# Designing a minibinder against TERF1-interacting nuclear factor 2

The target was the TERF1-interacting nuclear factor 2 N-terminal domain-containing protein from Teleostei.

Target sequence: MESKISTEKEQALPLSALRMLAPPTRLFSAAMWCVMQRRNALHYGKLEEFVTSISEAVPGLLSDRHRAKLTLGLRARLILELCRGPDPPDSSLILPHLRRLRPPVGNRDQKVQAASWAFQQQVRNLLDSPAERRRFFQEEVFVGQYGPQFDCALEKLLWEFLSRLDQLLPMPDLAQTVSWLSAAPVCWRTWSSLSS

Starting binder sequence: MADEDLEGLSEKEKEIVRSFGRNPKEWVRKFGPEANEVILRFLAKALSSGVISDELLEMFKALLKFIRRIVKSRSGSDDDESIIDAFRRARR

In silico complex, binder last:
């Protein structure tokens, strides 16, 4: 026989704690969207960490294939941006990101696995060969493989992820909405309009 | 928490932000909804450039982990989707 007292206390506490998560999640989602809209590839590692952390807590926002494409694509684009920067590239900065580049645990899509392996070998060639690095970035190979079509594919996947996440969050109360709108940059207001 | 992130906050507001980043559970119990506006203003300012610090992201991850544990401990553990269902119930 369950006590009425314990039921009421338990329900009140979880609702308060859950409502604490939604406003930060919306602010981070808006910030992540701004990173993508600006094509700020140096910050795609933070994007990937955000998507991965949310996906671990809230499974099923994207299919396994779409989640792998998004997370691997973000990390790959960050790695290539680091390779394109200083000459010579900073291997000590790049290699930890390369080691973090792997398909999600349990992924059985052989195309995803093969693409991940091929990309890792490509990066190692860029680090080892200045001539291959110059050819890759200067002879339109990079633009052909990682240009606007690649950017749009990542953007569509991120939009789908953030939109599905936002649809699950509790609606902010009026005071939170007014405070957020008065402080938010224009791109955050655009995100909020598009996701509704 | 970097001093630049806390610029413009009163000493009371700094305490609210610092305790939020360290222990979200105690924060909920101690400060409640009045402090929520301070946190939202802080995060909105800190995230407005689109440059996300490692410290802010780790703070968010810690909060997420804490909420996961509360939801799992109360749901009876049938479904790993319990955070989604909990949010749906909270809308009511």
């Amino acid at each position: 026989m369950e006590s009425k007292i314990s039921t009421e206390k338990e329900q009140a506490l979880p609702l308060s704690a859950l409502r604490m998560l939604a406003p930060p999640t919306r602010l981070f989602s808006a910030a992540m969207w701004c990173v993508m809209q600006r094509r700020n590839a140096l910050h795609y590692g933070k994007l990937e960490e955000f998507v991965t952390s949310i996906s671990e807590a809230v499974p099923g926002l994207l299919s396994d294939r779409h989640r792998a494409k998004l997370t691997l694509g973000l990390r790959a684009r960050l790695i290539l941006e680091l390779c394109r920067g200083p000459d010579p590239p900073d291997s000590s900065l790049i290699l930890p990101h390369l080691r973090r580049l792997r398909p999600p645990v349990g992924n059985r899509d052989q195309k995803v696995q093969a693409a991940s392996w091929a990309f890792q070998q490509q990066v190692r060639n860029l680090l080892d060969s200045p001539a291959e690095r110059r050819r890759f970035f200067q002879e339109e190979v990079f633009v052909g493989q990682y240009g606007p079509q690649f950017d749009c594919a990542l953007e569509k996947l991120l939009w789908e992820f953030l939109s599905r996440l936002d649809q699950l969050l509790p609606m902010p109360d009026l005071a939170q909405t007014v405070s957020w709108l008065s402080a938010a940059p224009v791109c955050w207001r655009t995100w909020s309009s598009l996701s509704s | 928490m970097a001093d630049e992130d806390l610029e413009g906050l009163s000493e009371k507001e700094k305490e609210i932000v610092r305790s939020f980043g360290r222990n979200p559970k105690e924060w909920v119990r101690k400060f409640g909804p009045e402090a929520n506006e301070v946190i939202l203003r802080f995060l909105a300012k800190a995230l407005s450039s689109g440059v996300i610090s490692d410290e802010l992201l780790e703070m968010f991850k810690a909060l997420l982990k804490f909420i996961r544990r509360i939801v799992k401990s109360r749901s009876g553990s049938d479904d790993d989707e319990s955070i989604i269902d909990a949010f749906r119930r909270a809308r009511r």

Every structure and outcome described here was predicted by a model, and none has been checked by experiment.

## Along helices 4 and 3

The first variant combined I67A and E81S, and its predicted standing was essentially unchanged from the starting design. In binder helix 4, Ile67 had rested against target Ala17, Leu18 and Leu21, whereas alanine only grazed the leucines. Binder position 81, in a loop, had no lasting contact in either form. The contacts do not explain why the thinner packing cost so little. The starting design remained the running best.

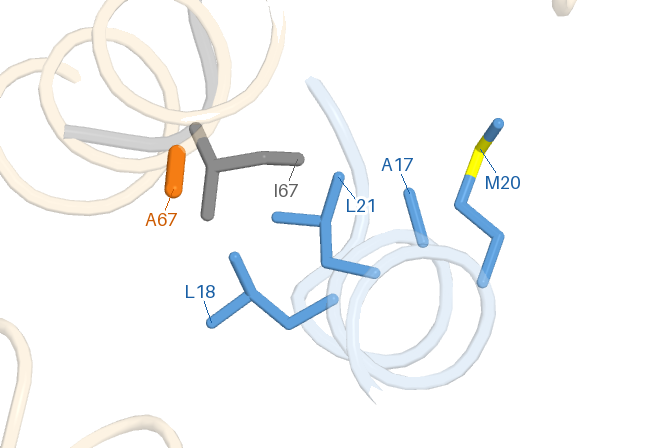
I67A beside target Ala17, Leu18, Met20 and Leu21, with the old side chain in gray, the new one in orange and target residues in blue. Throughout, dashed lines are the polar contacts of just the one model drawn; a bond that most other predictions lack is treated as absent in the text.

N36G with L40T, both in helix 3, produced a predicted gain. Binder Leu40 had touched target Pro23 and Gln176; the smaller threonine kept Pro23 and met Leu27 instead. The faint contact at binder position 36 moved from target Gln176 to Met20, and binder Ile39 settled against target Pro24. Smaller side chains may have let the helix seat differently, though neither substitution was tested alone. Both were carried forward in the new running best.

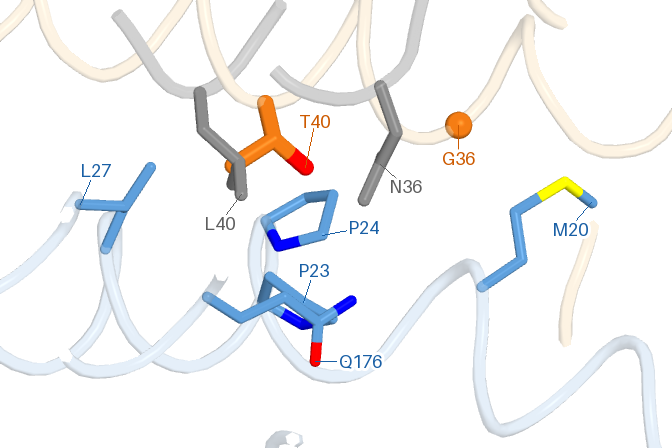
L40T and N36G with target Met20, Pro23, Pro24, Leu27 and Gln176.

## The hydrophobic faces of helices 5 and 3

F87L made no appreciable predicted difference and was not kept. In helix 5, binder Phe87 had lain against target Leu18, Leu168 and Leu169, while leucine only brushed Leu18, Val58 and Leu168. This greasy patch apparently tolerated a looser hydrophobic partner.

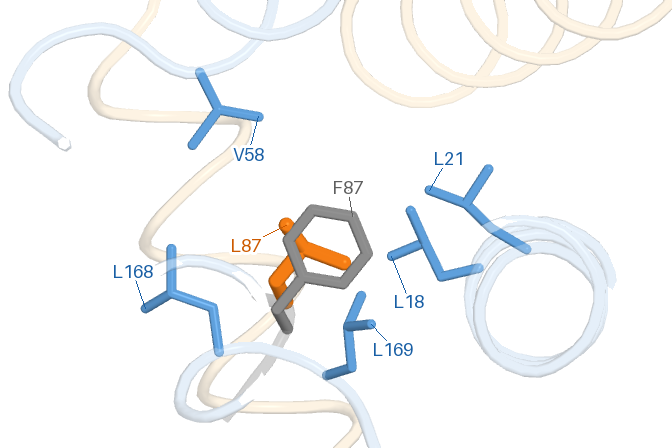
F87L with target Leu18, Leu21, Val58, Leu168 and Leu169.

Pairing K25S with L47V gave a predicted loss. Binder Leu47, in helix 3, had reached target Leu27, Phe28, Ala31 and Trp188, but the shorter valine held only Ala31. In helix 2, serine gave up binder Lys25's hydrogen bond to the backbone of target Gln11 and most of its contact with Leu13. Either shortening could have been responsible.

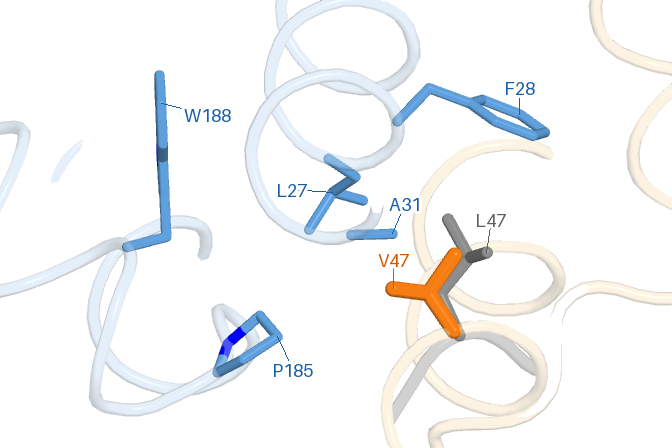
L47V with target Leu27, Phe28, Ala31, Pro185 and Trp188.

With A86V and F87W, the prediction stayed level, and neither was adopted. Binder Val86 pressed more firmly on target Leu18 than alanine had, while binder Trp87 kept Leu18 and Leu169 but lost Leu168. Extra bulk on this face of helix 5 seemed to bring no net benefit.

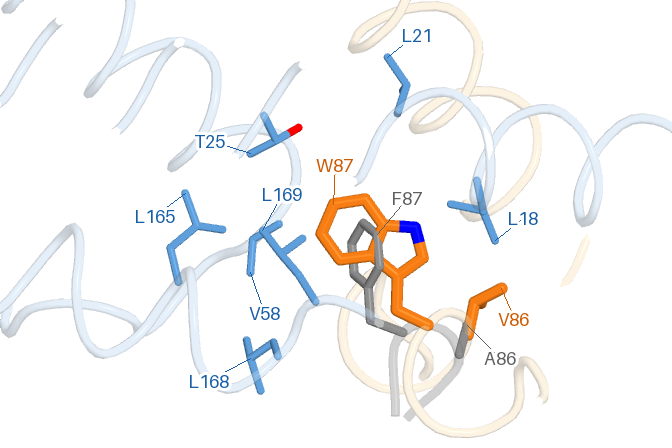
F87W and A86V with target Leu18, Leu21, Thr25, Val58, Leu165, Leu168 and Leu169.

L47I, made alone, resulted in a predicted loss. The binder's isoleucine retained target Leu27 and Ala31 but missed the aromatic Phe28 and Trp188. Isoleucine is as large and hydrophobic as leucine but branches closer to the backbone, so shape and reach probably mattered here.

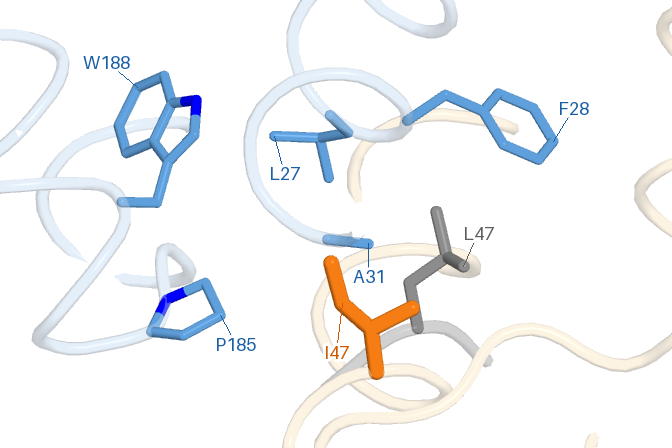
L47I with target Leu27, Phe28, Ala31, Pro185 and Trp188.

## The end of helix 5

A90R brought a predicted loss. Binder Ala90 had touched target Leu15 and Pro170; arginine kept Leu15 and reached Leu18 but let go of Pro170. It formed no salt bridge, and its charge may have been poorly accommodated among these nonpolar side chains.

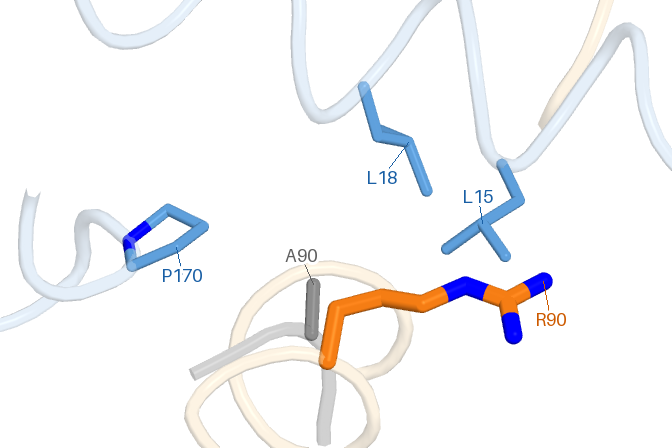
A90R with target Leu15, Leu18 and Pro170.

A90L brought a predicted gain. The binder's leucine preserved alanine's contacts with target Leu15 and Pro170, added Leu18 and Arg19, and made a backbone hydrogen bond to Arg19. Set beside the arginine result, this suggested room for a larger side chain, provided it was nonpolar. This variant became the running best.

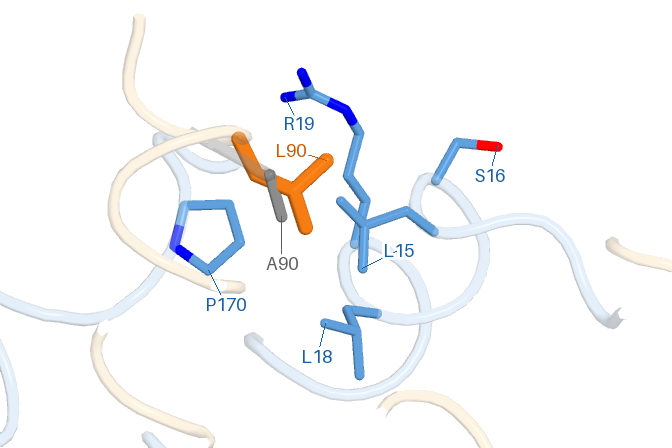
A90L with target Leu15, Ser16, Leu18, Arg19 and Pro170.

## Around the rim and across the helical face

The variant carrying F20H and R29Q showed a predicted loss. Binder Phe20, in a loop, had skimmed target Leu21, and the more polar histidine found no consistent partner. In helix 2, binder Arg29 had made no stable contact, and glutamine only just reached target Leu13. These small local differences explain little, although binder Leu63 also parted from target Pro24 and Thr25, and binder Phe87 from target Leu168.

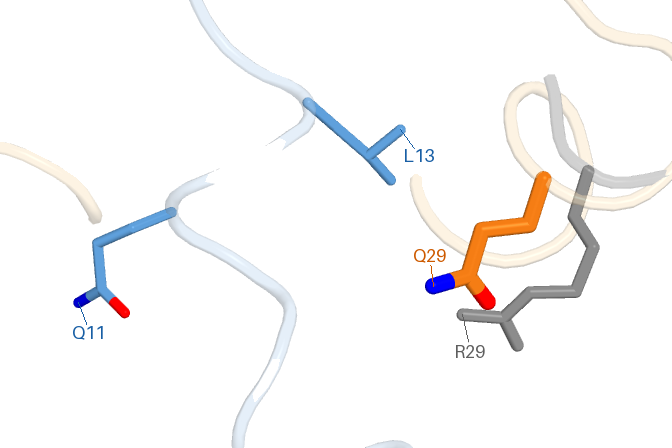
R29Q with target Gln11 and Leu13.

A predicted loss followed L43I. In helix 3, binder Leu43 had sat against target Pro24 and Phe28; isoleucine kept Phe28 but traded Pro24 for Leu27. Farther away, binder Leu90 lost its packing with target Arg19. As at position 47, branching near the backbone may have suited this helix less well.

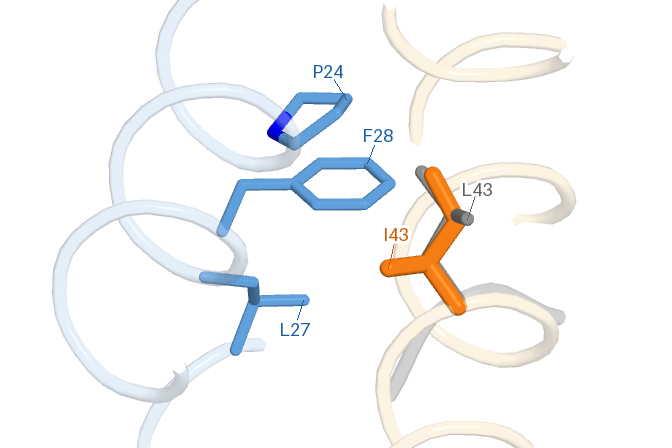
L43I with target Pro24, Leu27 and Phe28.

S48A and D54Q together led to a predicted loss. Binder Asp54, in helix 4, had formed a salt bridge with target Lys46, whereas the neutral glutamine hydrogen-bonded to target Glu49. Binder position 48 stayed marginal, near target Pro185, as either serine or alanine. The binder also shifted on the target. Losing the charge pair is a plausible cause, but this variant did not isolate it.

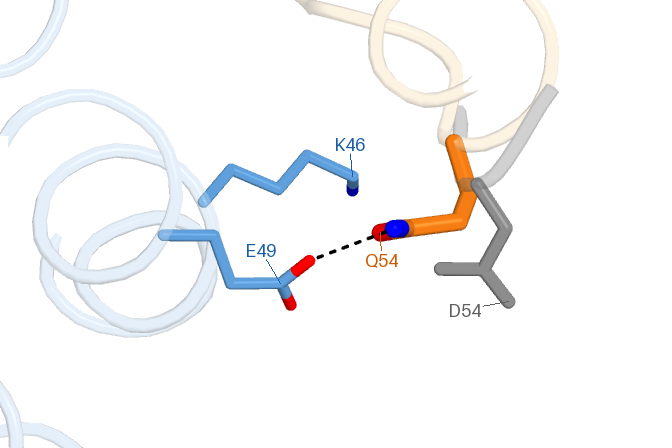
D54Q with target Lys46 and Glu49.

Combining R29K with L90A gave a predicted loss. Neither arginine nor lysine at binder position 29 engaged the target consistently. Back at alanine, binder position 90 kept target Leu18 and the backbone hydrogen bond to Arg19, but no longer nestled against Leu15, Arg19 or Pro170. Together with A90L alone, this suggested that leucine's advantage lay in its side-chain packing.

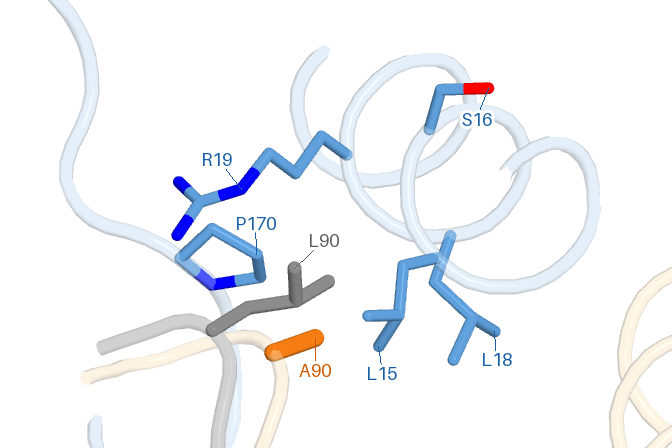
L90A with target Leu15, Ser16, Leu18, Arg19 and Pro170.

## The loop after helix 3 and the flanking helices

For I52W with S53Y, the outcome was a large predicted loss. Binder Ile52 had lain against target His43 and Lys46, with backbone hydrogen bonds to both. Tryptophan spread farther, onto target Ala31, Met32 and Val35, and still hydrogen-bonded to His43, but those backbone bonds disappeared. Binder Tyr53 lost serine's light touch on target Lys46. The binder moved, and its Leu47 left target Phe28. The bulky pair may have disturbed the loop's seating, so a wider footprint was no guarantee of a better fit.

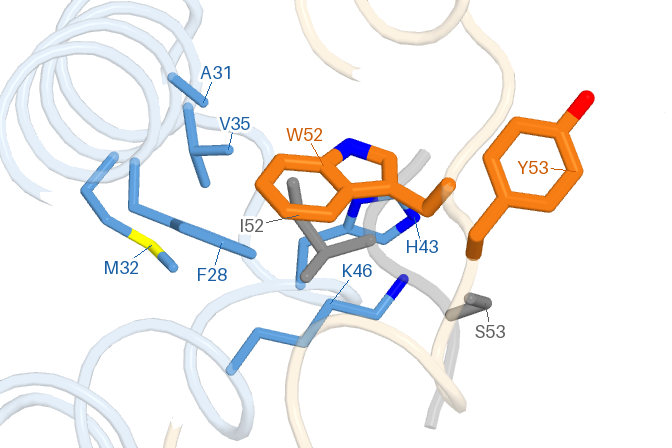
I52W and S53Y with target Phe28, Ala31, Met32, Val35, His43 and Lys46.

K25D plus L47G registered a predicted loss. Binder Asp25 kept neither of lysine's links to target Gln11 and Leu13. Binder Gly47, lacking a side chain, only grazed target Leu27 and Phe28, and the binder changed position. Glycine also tends to destabilize helices. The result agreed with the other replacements of Leu47, although the charge reversal at position 25 may have contributed.

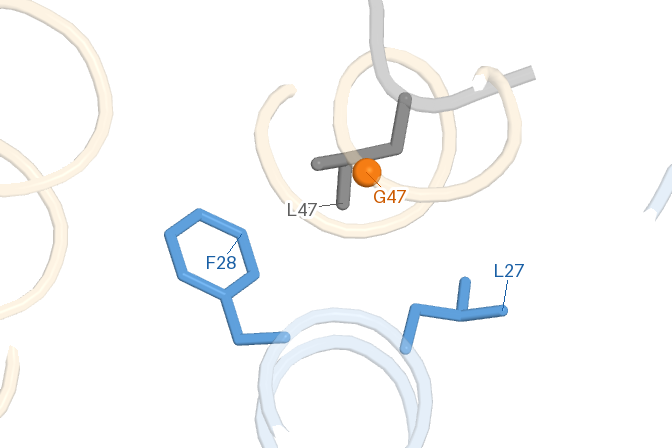
L47G with target Leu27 and Phe28, the old binder laid onto the new pose.

I52V was neutral in the prediction, so the running best kept isoleucine. The binder's valine leaned on target Met32 instead of His43 and Lys46, and retained the backbone hydrogen bond to Lys46. Nearby, binder Ser49 gained a backbone hydrogen bond to target Arg38. A compact side chain apparently let the loop stay anchored.

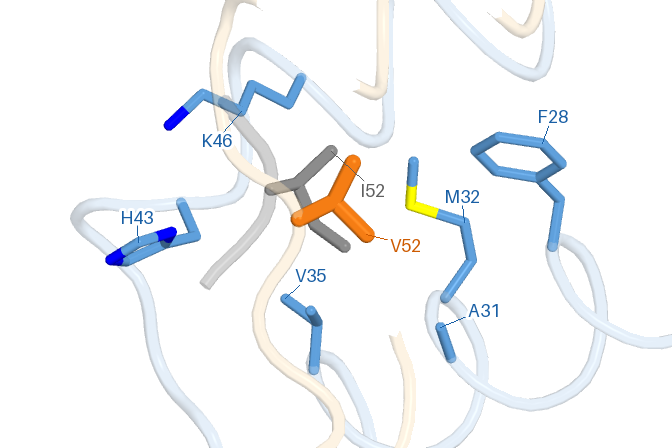
I52V with target Phe28, Ala31, Met32, Val35, His43 and Lys46.

P33E with I84R yielded a predicted gain. In helix 3, binder Pro33 had only skimmed target Met20, while glutamate lay against both Ala17 and Met20. In helix 5, binder Arg84 kept isoleucine's contact with target Val58, gave up Leu168 and hydrogen-bonded to the backbone of Pro59. Long charged side chains can pack through their carbon stems while their tips reach water or polar partners, which may suit these positions. The gain belonged to the pair, and both were kept.

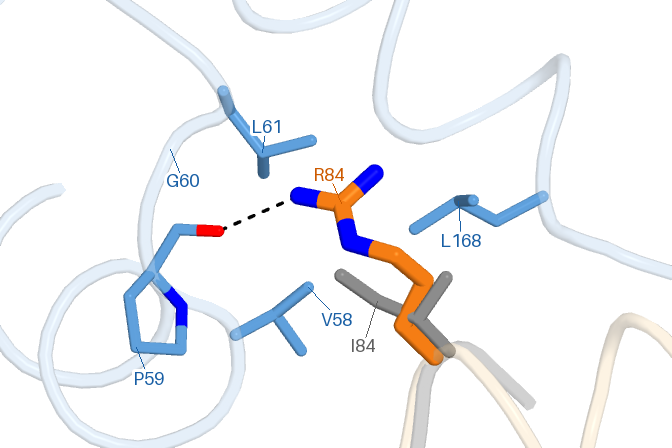
I84R with target Val58, Pro59, Gly60, Leu61 and Leu168.

## The interface as a whole

That variant was the overall best. Carrying P33E, N36G, L40T, I84R and A90L, it showed a large predicted gain over the starting design, and its interface was modelled with confidence.

Final binder sequence: MADEDLEGLSEKEKEIVRSFGRNPKEWVRKFGEEAGEVITRFLAKALSSGVISDELLEMFKALLKFIRRIVKSRSGSDDDESIRDAFRRLRR

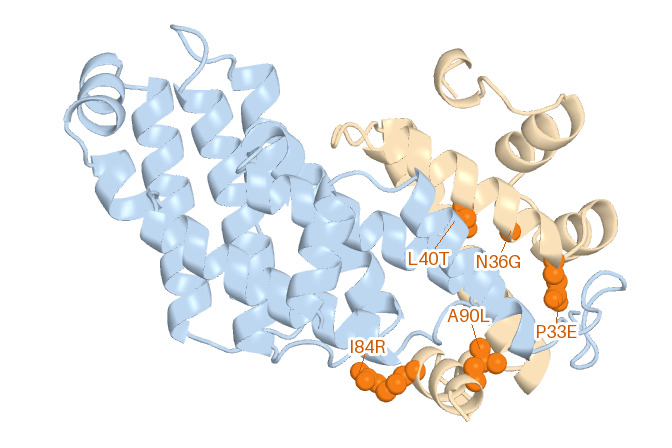
The whole final complex, with the target in pale blue, the binder in pale orange and side chains that differ from the start as orange spheres.

The predictions favored a broad hydrophobic face with well-matched shapes. Binder positions 43 and 47 did best as leucine, covering target Pro24, Leu27, Phe28 and Ala31. Leucine was also preferred at binder position 90, against target Leu15, Leu18, Arg19 and Pro170. Binder Phe60, Leu63 and Leu64 supplied further packing but were never varied, while positions 67 and 87 tolerated other nonpolar residues.

Around that face, the favored designs had a compact hydrophobic residue at binder position 52, with its backbone bonded to target Lys46. They also kept binder Asp54 and Lys61 paired with target Lys46 and Glu49, and binder Lys25 reaching the backbone of target Gln11. The binder pairs Gly36 with Thr40 and Glu33 with Arg84 were each favored as a unit.

The predictions disfavored isoleucine at binder positions 43 and 47, arginine or alanine at 90, and bulky aromatics at 52 and 53 together. On the less certain evidence of paired substitutions, they also argued against shrinking Leu47, replacing Lys25, neutralizing Asp54, or combining His20 with Gln29 in the binder.